# Fitting a nanobody to a strand and a helix of SUMO

An exposed β-strand offers backbone hydrogen bonds to almost any sequence, so a selective partner must also match the side chains around it. On the small ubiquitin-related modifier (SUMO) of Plectus sambesii, that means handling a hydrophobic patch between a strand and a helix, with lysines and arginine at its rim. All structures and binding effects described here are computed, and none has been tested experimentally.

Target: MSQSSEEVDKKPLKAINTDGPPSESKEDKSLTLKVKDQNGVELTFRYKKTATLHKLFDYYCEQMNFSAALVRFIYDGVHILAKQTPEELNLKDGDVIEVFARQDGGGRHYY

Starting nanobody: QVQLVESGGGLVQPGRSLRLSCAASGYTVSLYINAWYRQAPGKQRELVASIPSEDMTAYADSVKGRFTISRDNGKNTVYLQMNSLKPEDTAVYYCNVNRDSYWGQGTQVTVSS

Predicted structure:
Amino acid sequence: MSQSSEEVDKKPLKAINTDGPPSESKEDKSLTLKVKDQNGVELTFRYKKTATLHKLFDYYCEQMNFSAALVRFIYDGVHILAKQTPEELNLKDGDVIEVFARQDGGGRHYY
Amino acid sequence: QVQLVESGGGLVQPGRSLRLSCAASGYTVSLYINAWYRQAPGKQRELVASIPSEDMTAYADSVKGRFTISRDNGKNTVYLQMNSLKPEDTAVYYCNVNRDSYWGQGTQVTVSS
Repeated sequence: MSQSSEEVDKKPLKAINTDGPPSESKEDKSLTLKVKDQNGVELTFRYKKTATLHKLFDYYCEQMNFSAALVRFIYDGVHILAKQTPEELNLKDGDVIEVFARQDGGGRHYY
Repeated sequence: QVQLVESGGGLVQPGRSLRLSCAASGYTVSLYINAWYRQAPGKQRELVASIPSEDMTAYADSVKGRFTISRDNGKNTVYLQMNSLKPEDTAVYYCNVNRDSYWGQGTQVTVSS
């Protein structure tokens, strides 16, 4: 018999009780980022603060049919790189990353 | 053979919740990008939510904060929790796996008073 026969007595033992400021958020491992292109098309991401931006940039480019070689990702006027992390860039919940497509001078690629 | 079977759709009043399920077979959900799309009458199919990895989820602006995509690797199933439903969410919802362009048959969600 490997199956539990009683689940009715299992209940959450406690609500989150912190005696500091209100504890409305415990998602300090992830943050919400918005990525917006020049046409105003926007996606909202939930993303790990310590992960490099490689996965976010790759997914965004694939979803939007951009070639990664033909776009730049900009935060607060500054070009940001896939090897950087949200934590290193001090990104906050709700921050916006802008994507600027470059003029096509290098060639076109299908994925 | 790849199969995606959606369930959990229905008719609900505005402000209520539904949870959609996509039972997958023929592939392992954790190895591919999983997504939910929707299509309302007369409109193009649009991305609703995607879970490209355990570290990243993506949402259309119209559903952020209300919908949550998740997956259960042990059951090989992808979920869409839809809270605070609005009439504008009325659509056929499709489960999708990125790599092979496989789609489920869709499940209708209707939000109406």

Numbering runs sequentially along each chain, without an antibody scheme. Initially, the nanobody's CDR2 residues Asp55, Thr57 and Tyr59 pair through their backbones with target Lys48, Arg46 and Thr44, while its Met56 lies against the hydrophobic patch. Both chains have a Tyr59. Each mutant is made from, and compared with, the best design so far.

## S50P and Y59S

These CDR2 replacements are predicted to be very harmful. Binder Ser50 donates or accepts a hydrogen bond at target Tyr59, and binder Tyr59 pairs with target Thr44. Proline cannot make the side-chain bond, and serine discards an aromatic ring. The mutant has no reliable placement, so either change could be responsible.

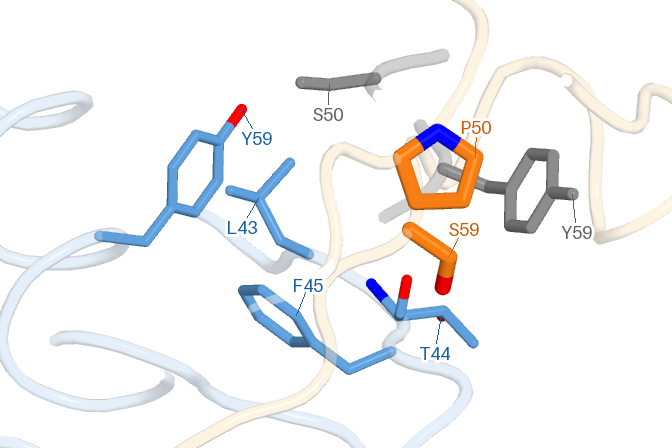
S50P and Y59S are overlaid on the earlier pose near target Thr44, Phe45 and Tyr59, with old side chains gray, new ones orange and target residues blue. Each close-up shows one of several predicted models, with close polar atoms joined by dashes; a bond that most other predictions lack is treated as absent in the text.

## I33G and Y59L

The pair is predicted to impair binding. In CDR1, glycine gives up the packing of Ile33 against target Tyr59. Binder Leu59 keeps the backbone bond to target Thr44 in a shifted pose, so strand pairing alone does not preserve the fit.

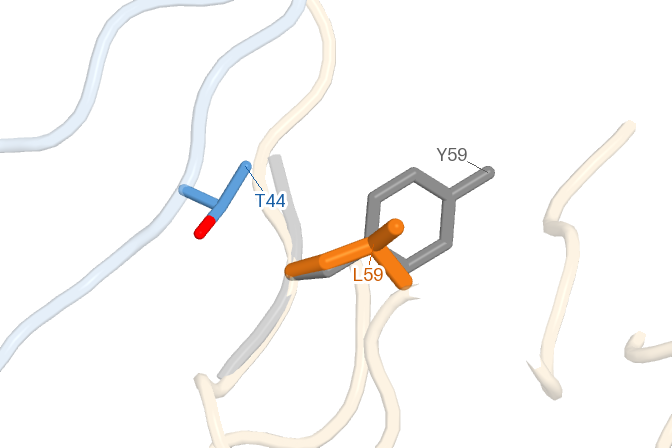
Y59L is shown beside target Thr44.

## P52I

This CDR2 replacement is predicted to be harmless, but brings no gain and is not kept. Isoleucine, like proline, rests against target Tyr59. The pose shifts, however, and binder Asp55 loses its backbone bond to target Lys48.

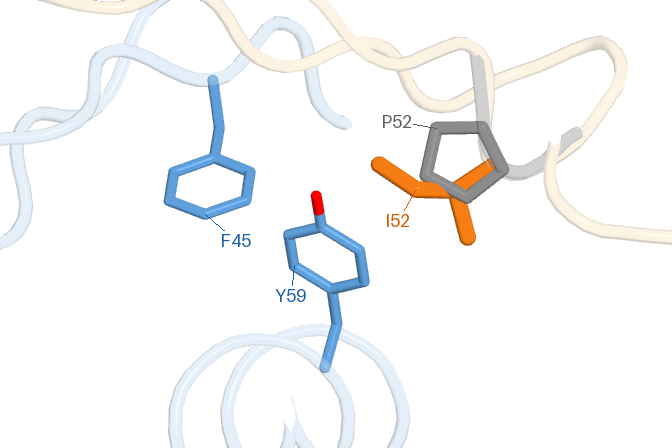
P52I is shown with target Phe45 and Tyr59.

## L31S and T57L

Together these are predicted to improve binding, and both are carried forward. Binder Leu57 retains the backbone bond to target Arg46 and adds side-chain packing, plausibly because leucine suits arginine's aliphatic stem. In CDR1, Ser31 grazes target Ala15, where leucine had no lasting contact. As the pose shifts, binder Ala58 gains contact with target Tyr59 and Ile33 loses it. The separate contributions are unknown.

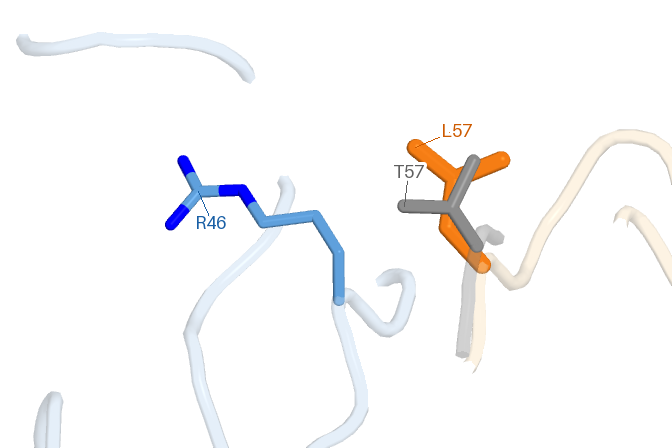
T57L is shown beside target Arg46.

## Y32L, S53T, D55G and Y59R

This combination is predicted to be severely damaging, with no dependable pose. Binder Tyr32 and Ser53 contact the target only lightly. More suspect are glycine, which removes Asp55's salt bridge to target Lys55 and its packing on Lys48, and arginine, which puts a charge on the pairing strand.

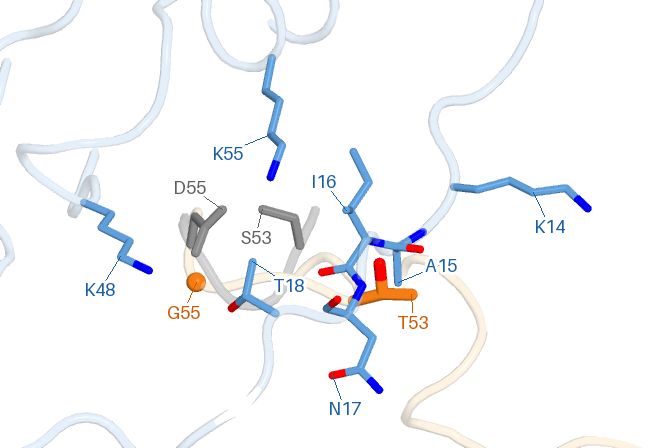
D55G and S53T are overlaid on the earlier pose near target Ile16, Lys48 and Lys55.

## M56D and N98K

A large impairment of binding is predicted, and no convincing complex forms in the model. Binder Met56 nestles against target Phe45, Tyr47, Lys55 and Leu56, where burying an aspartate would be costly. That is the likelier cause, although CDR3 Asn98, which skims target Pro12 and Leu13, also changes.

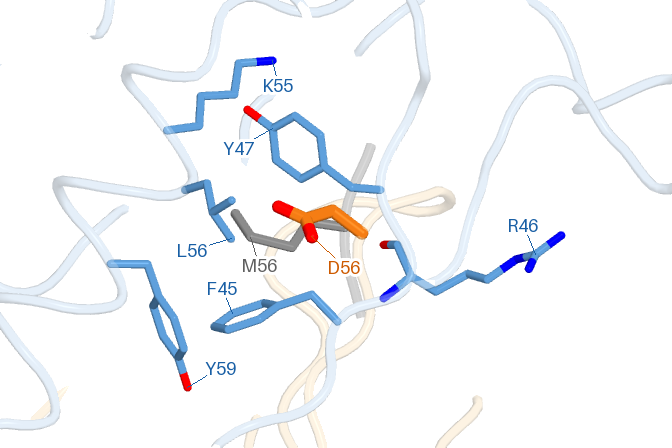
M56D is overlaid on the earlier pose among target Phe45, Tyr47, Lys55 and Leu56.

## S53F

This single replacement is predicted to be very harmful. Binder Ser53 only brushes target Ile16 and Lys55, yet phenylalanine leaves the nanobody without a reliable position. A bulky nonpolar ring probably fits poorly at this charged rim.

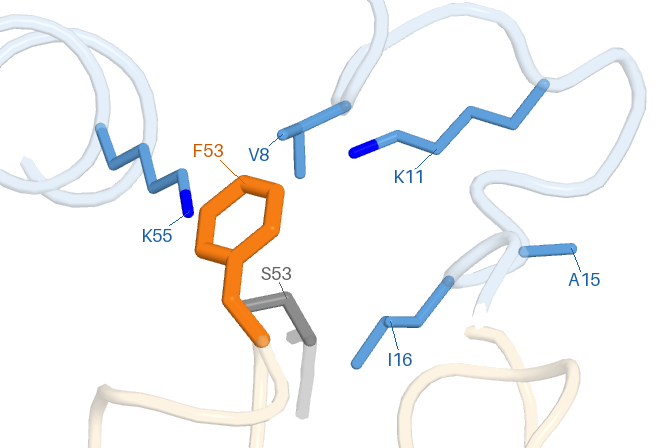
S53F is shown near target Ala15, Ile16 and Lys55.

## S30K, P52R, D55R and L57A

The set is predicted to impair binding greatly, and the pose becomes uncertain. Binder Ser30 has no stable contact, but the other replacements disturb packing on target Tyr59 and Arg46 and reverse the charge facing target Lys55. Adding positive charge beside a basic surface is a plausible cause.

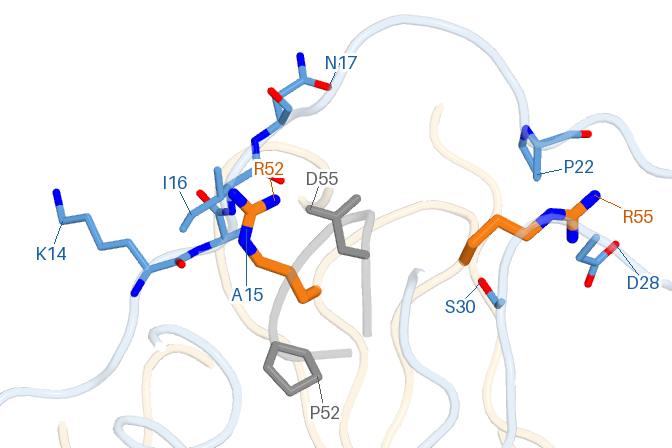
D55R and P52R are overlaid on the earlier pose near target Lys14, Ile16 and Asp28.

## Y59F

Removing the hydroxyl of binder Tyr59 is predicted to be helpful, and this mutant becomes the best design so far. The backbone bond to target Thr44 is unchanged, so the contacts do not explain the gain. The position may favor an aromatic ring without a polar tip.

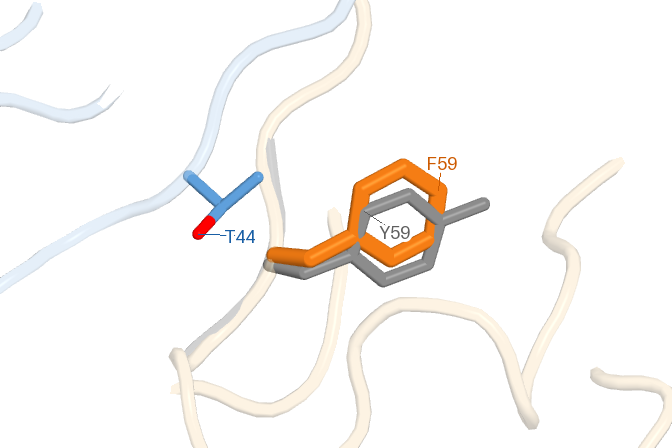
Y59F is shown beside target Thr44.

## L57T and F59I

These replacements are predicted to be highly damaging. Both backbone bonds survive a shift in pose, binder Ile59 packs against target Thr44, and binder Ile33 returns to target Tyr59. These gains apparently cannot offset losing the aromatic ring, Leu57's packing on target Arg46, or both.

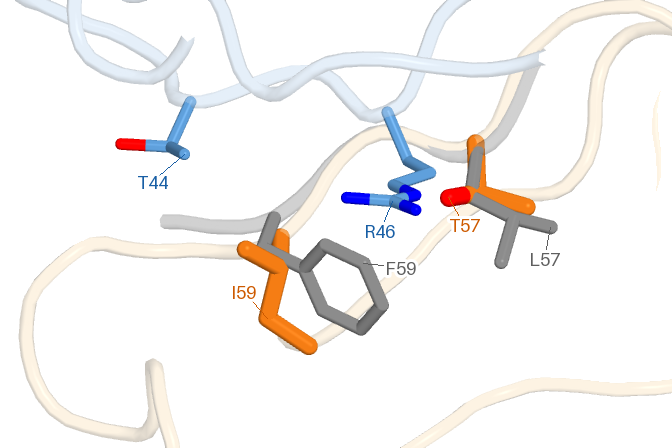
L57T and F59I are shown with target Arg46 and Thr44.

## S50Y, L57P, A58L and F59L

Binding is predicted to be badly impaired, with no trustworthy pose. Proline at binder position 57 lacks the amide hydrogen used in strand pairing, threatening the bond to target Arg46. Enlarging binder Ser50 and Ala58 may also crowd target Tyr59 and Phe45, while F59L removes the ring.

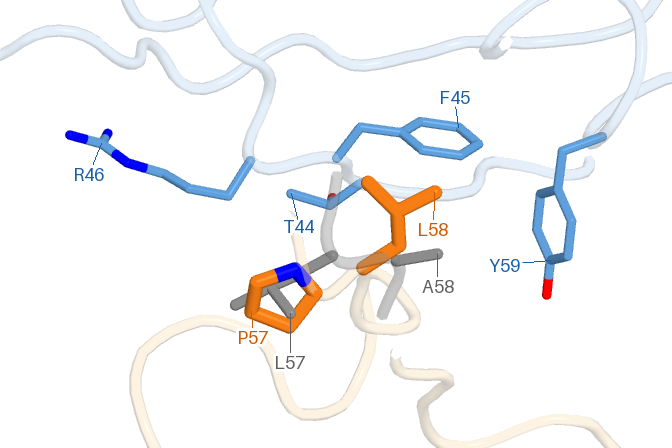
A58L and L57P are overlaid on the earlier pose near target Phe45, Arg46 and Tyr59.

## T28P, I33T, P52V and S53D

This mutant is predicted to be advantageous, and all four replacements are carried forward. In a different pose, binder Asp53 forms a salt bridge with target Lys55, which serine only grazed, and Val52 takes over proline's packing on target Tyr59. The two CDR1 positions make no steady contact before or after. The salt bridge is an attractive explanation, but it is not tested alone.

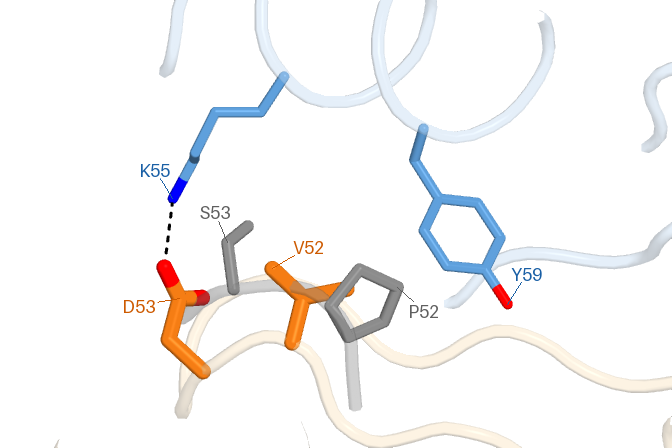
P52V and S53D are shown with target Tyr59 and Lys55.

## F59M

Methionine at binder position 59 is predicted to be harmful. It keeps the backbone bond and adds packing on target Thr44, but the nanobody adopts a different pose. A flexible chain seems a poor substitute for the rigid ring.

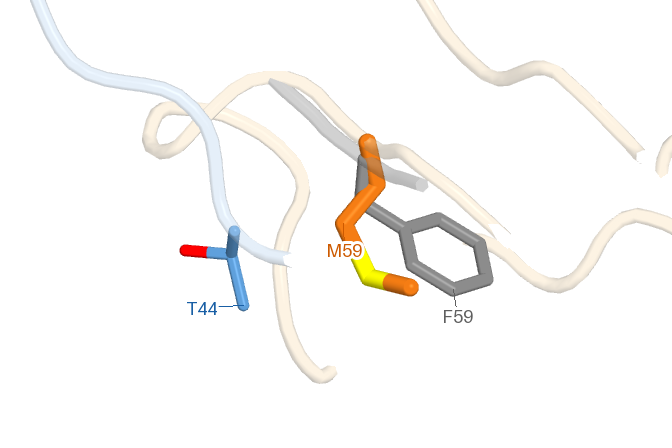
F59M is shown beside target Thr44.

## N34Y and I51Q

These replacements are predicted to impair binding. In CDR2, polar glutamine loses the hydrophobic contact of Ile51 with target Leu13, and the pose changes. Binder position 34 has no steady target contact with either side chain, though an indirect effect remains possible.

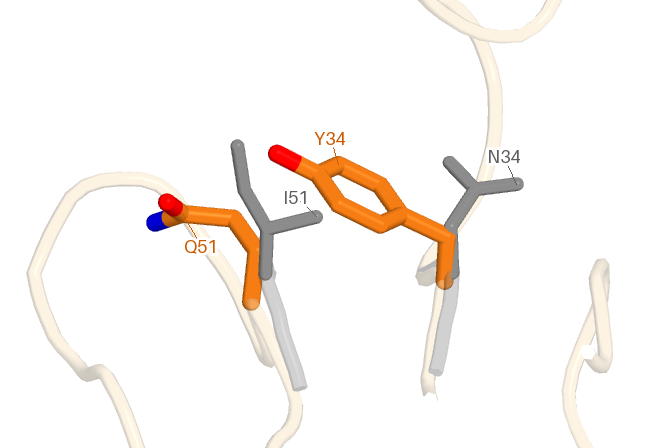
I51Q and N34Y are shown, with no target residue near enough to draw.

## D53E and D55N

Though conservative, the pair is predicted to be damaging. Binder Glu53 keeps the salt bridge and also packs against target Lys55, while Asn55 preserves the contacts with target Lys48. The contacts thus offer no clear cause, but the pose shifts and a negative charge is lost beside these lysines.

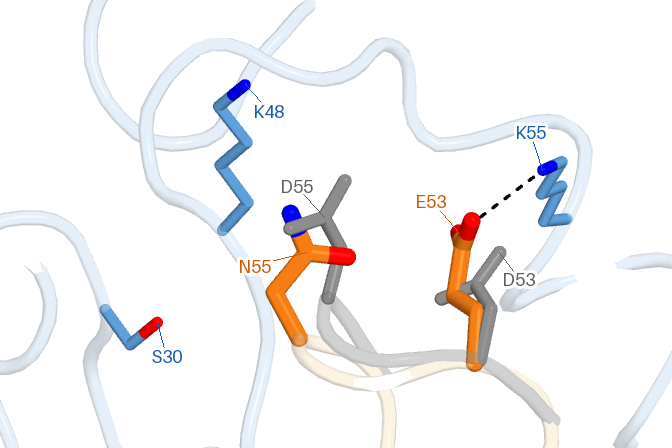
D53E and D55N are shown near target Lys55 and Lys48.

## N96H

This CDR3 replacement is predicted to be tolerated, without benefit, and is not retained. Neither side chain holds a contact with the target. A shift in pose brings binder Leu47 against target Leu43, to no evident advantage.

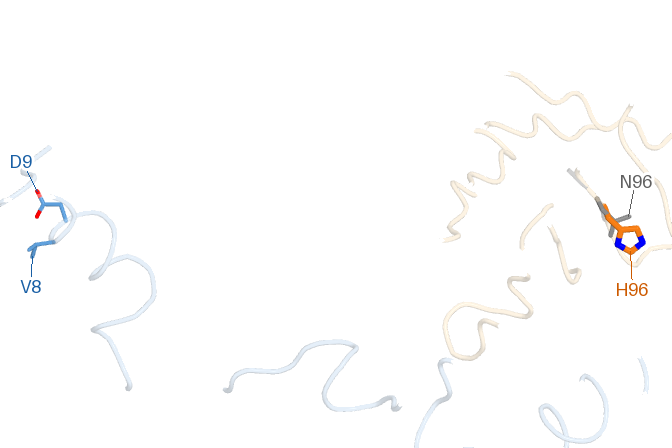
N96H is shown with target Val8 and Asp9.

## V52L

Leucine here is predicted to be very harmful. It still packs against target Tyr59, and the shifted pose even adds contacts from binder Ser31, Tyr32 and Leu47 to target Ile16, Ala15 and Leu43, respectively. Since isoleucine was tolerated in an earlier background, shape may matter more than size: leucine branches farther from the backbone than valine or isoleucine.

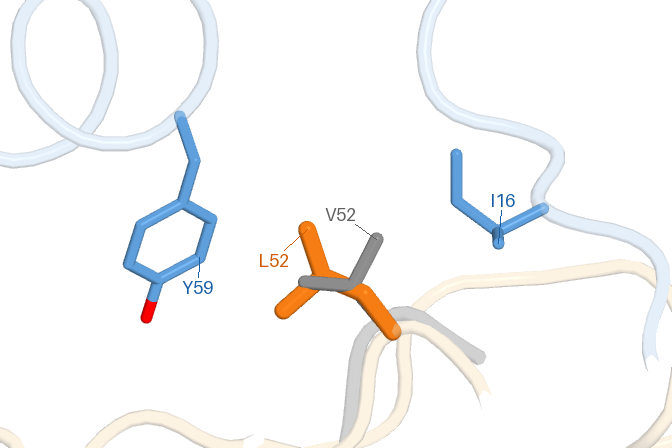
V52L is shown with target Ile16 and Tyr59.

## A35V and F59Y

A large loss of binding is predicted for this pair. Binder Val35 gains a faint contact with target Gln63, Tyr59 keeps the bond to target Thr44, and the shifted pose restores binder Ser50's hydrogen bond to target Tyr59. The result agrees with the earlier preference for phenylalanine, though valine may contribute.

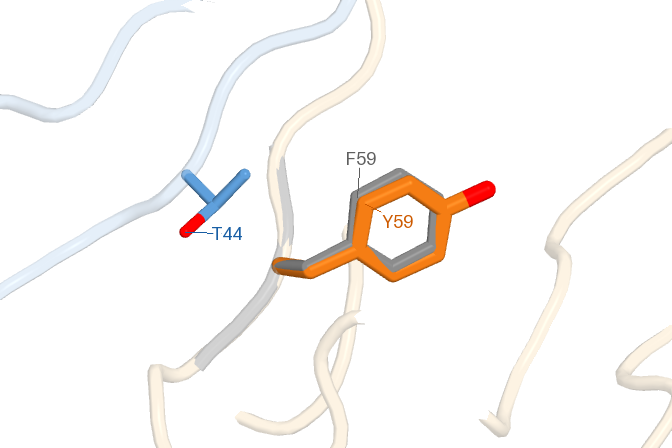
F59Y is shown beside target Thr44.

## V29R and F59L

This mutant is predicted to be severely damaging. Binder position 29, in CDR1, makes no steady contact either way, and Leu59 keeps its backbone bond. The pose shifts, adding packing on target Leu43 and Lys55 but separating binder Ser50 from target Tyr59. Losing the ring may again matter, although arginine could disturb CDR1.

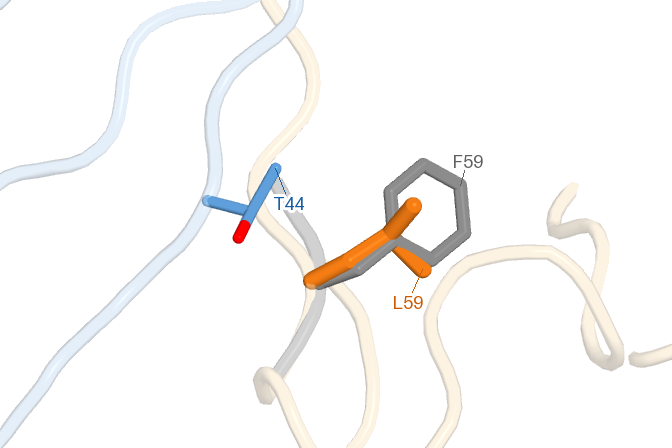
F59L is shown beside target Thr44.

## The resulting design and what this site favors

The best design overall carries T28P, L31S, I33T, P52V, S53D, T57L and Y59F. It is predicted to bind far better than the starting nanobody, with a confidently modeled interface.

Final nanobody: QVQLVESGGGLVQPGRSLRLSCAASGYPVSSYTNAWYRQAPGKQRELVASIVDEDMLAFADSVKGRFTISRDNGKNTVYLQMNSLKPEDTAVYYCNVNRDSYWGQGTQVTVSS

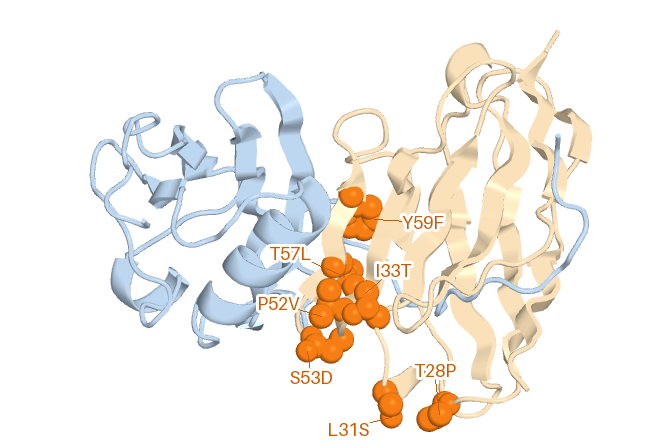
The final complex has the target in pale blue, the binder in pale orange and side chains that differ from the start as orange spheres.

The predictions favor an interface carried by CDR2, with binder positions 55, 57 and 59 pairing along target Lys48, Arg46 and Thr44. On that strand they favor leucine at 57, against the arginine, and phenylalanine at 59. Binder Met56 covers the patch around target Phe45, Tyr47 and Leu56, while compact Ser50, Val52 and Ala58 surround target Tyr59, and Ile51 meets target Leu13. Aspartates at binder positions 53 and 55 suit the lysine-rich rim, with Asp53 now supplying the salt bridge to target Lys55.

The predictions argue against phenylalanine at binder position 53, leucine at 52, and methionine or tyrosine at 59. Less directly, from combined replacements, they discourage charge at 56, proline in the pairing strand and added positive charge near the rim. Extra contacts are not enough if they come with a poorer fit of this CDR2 core.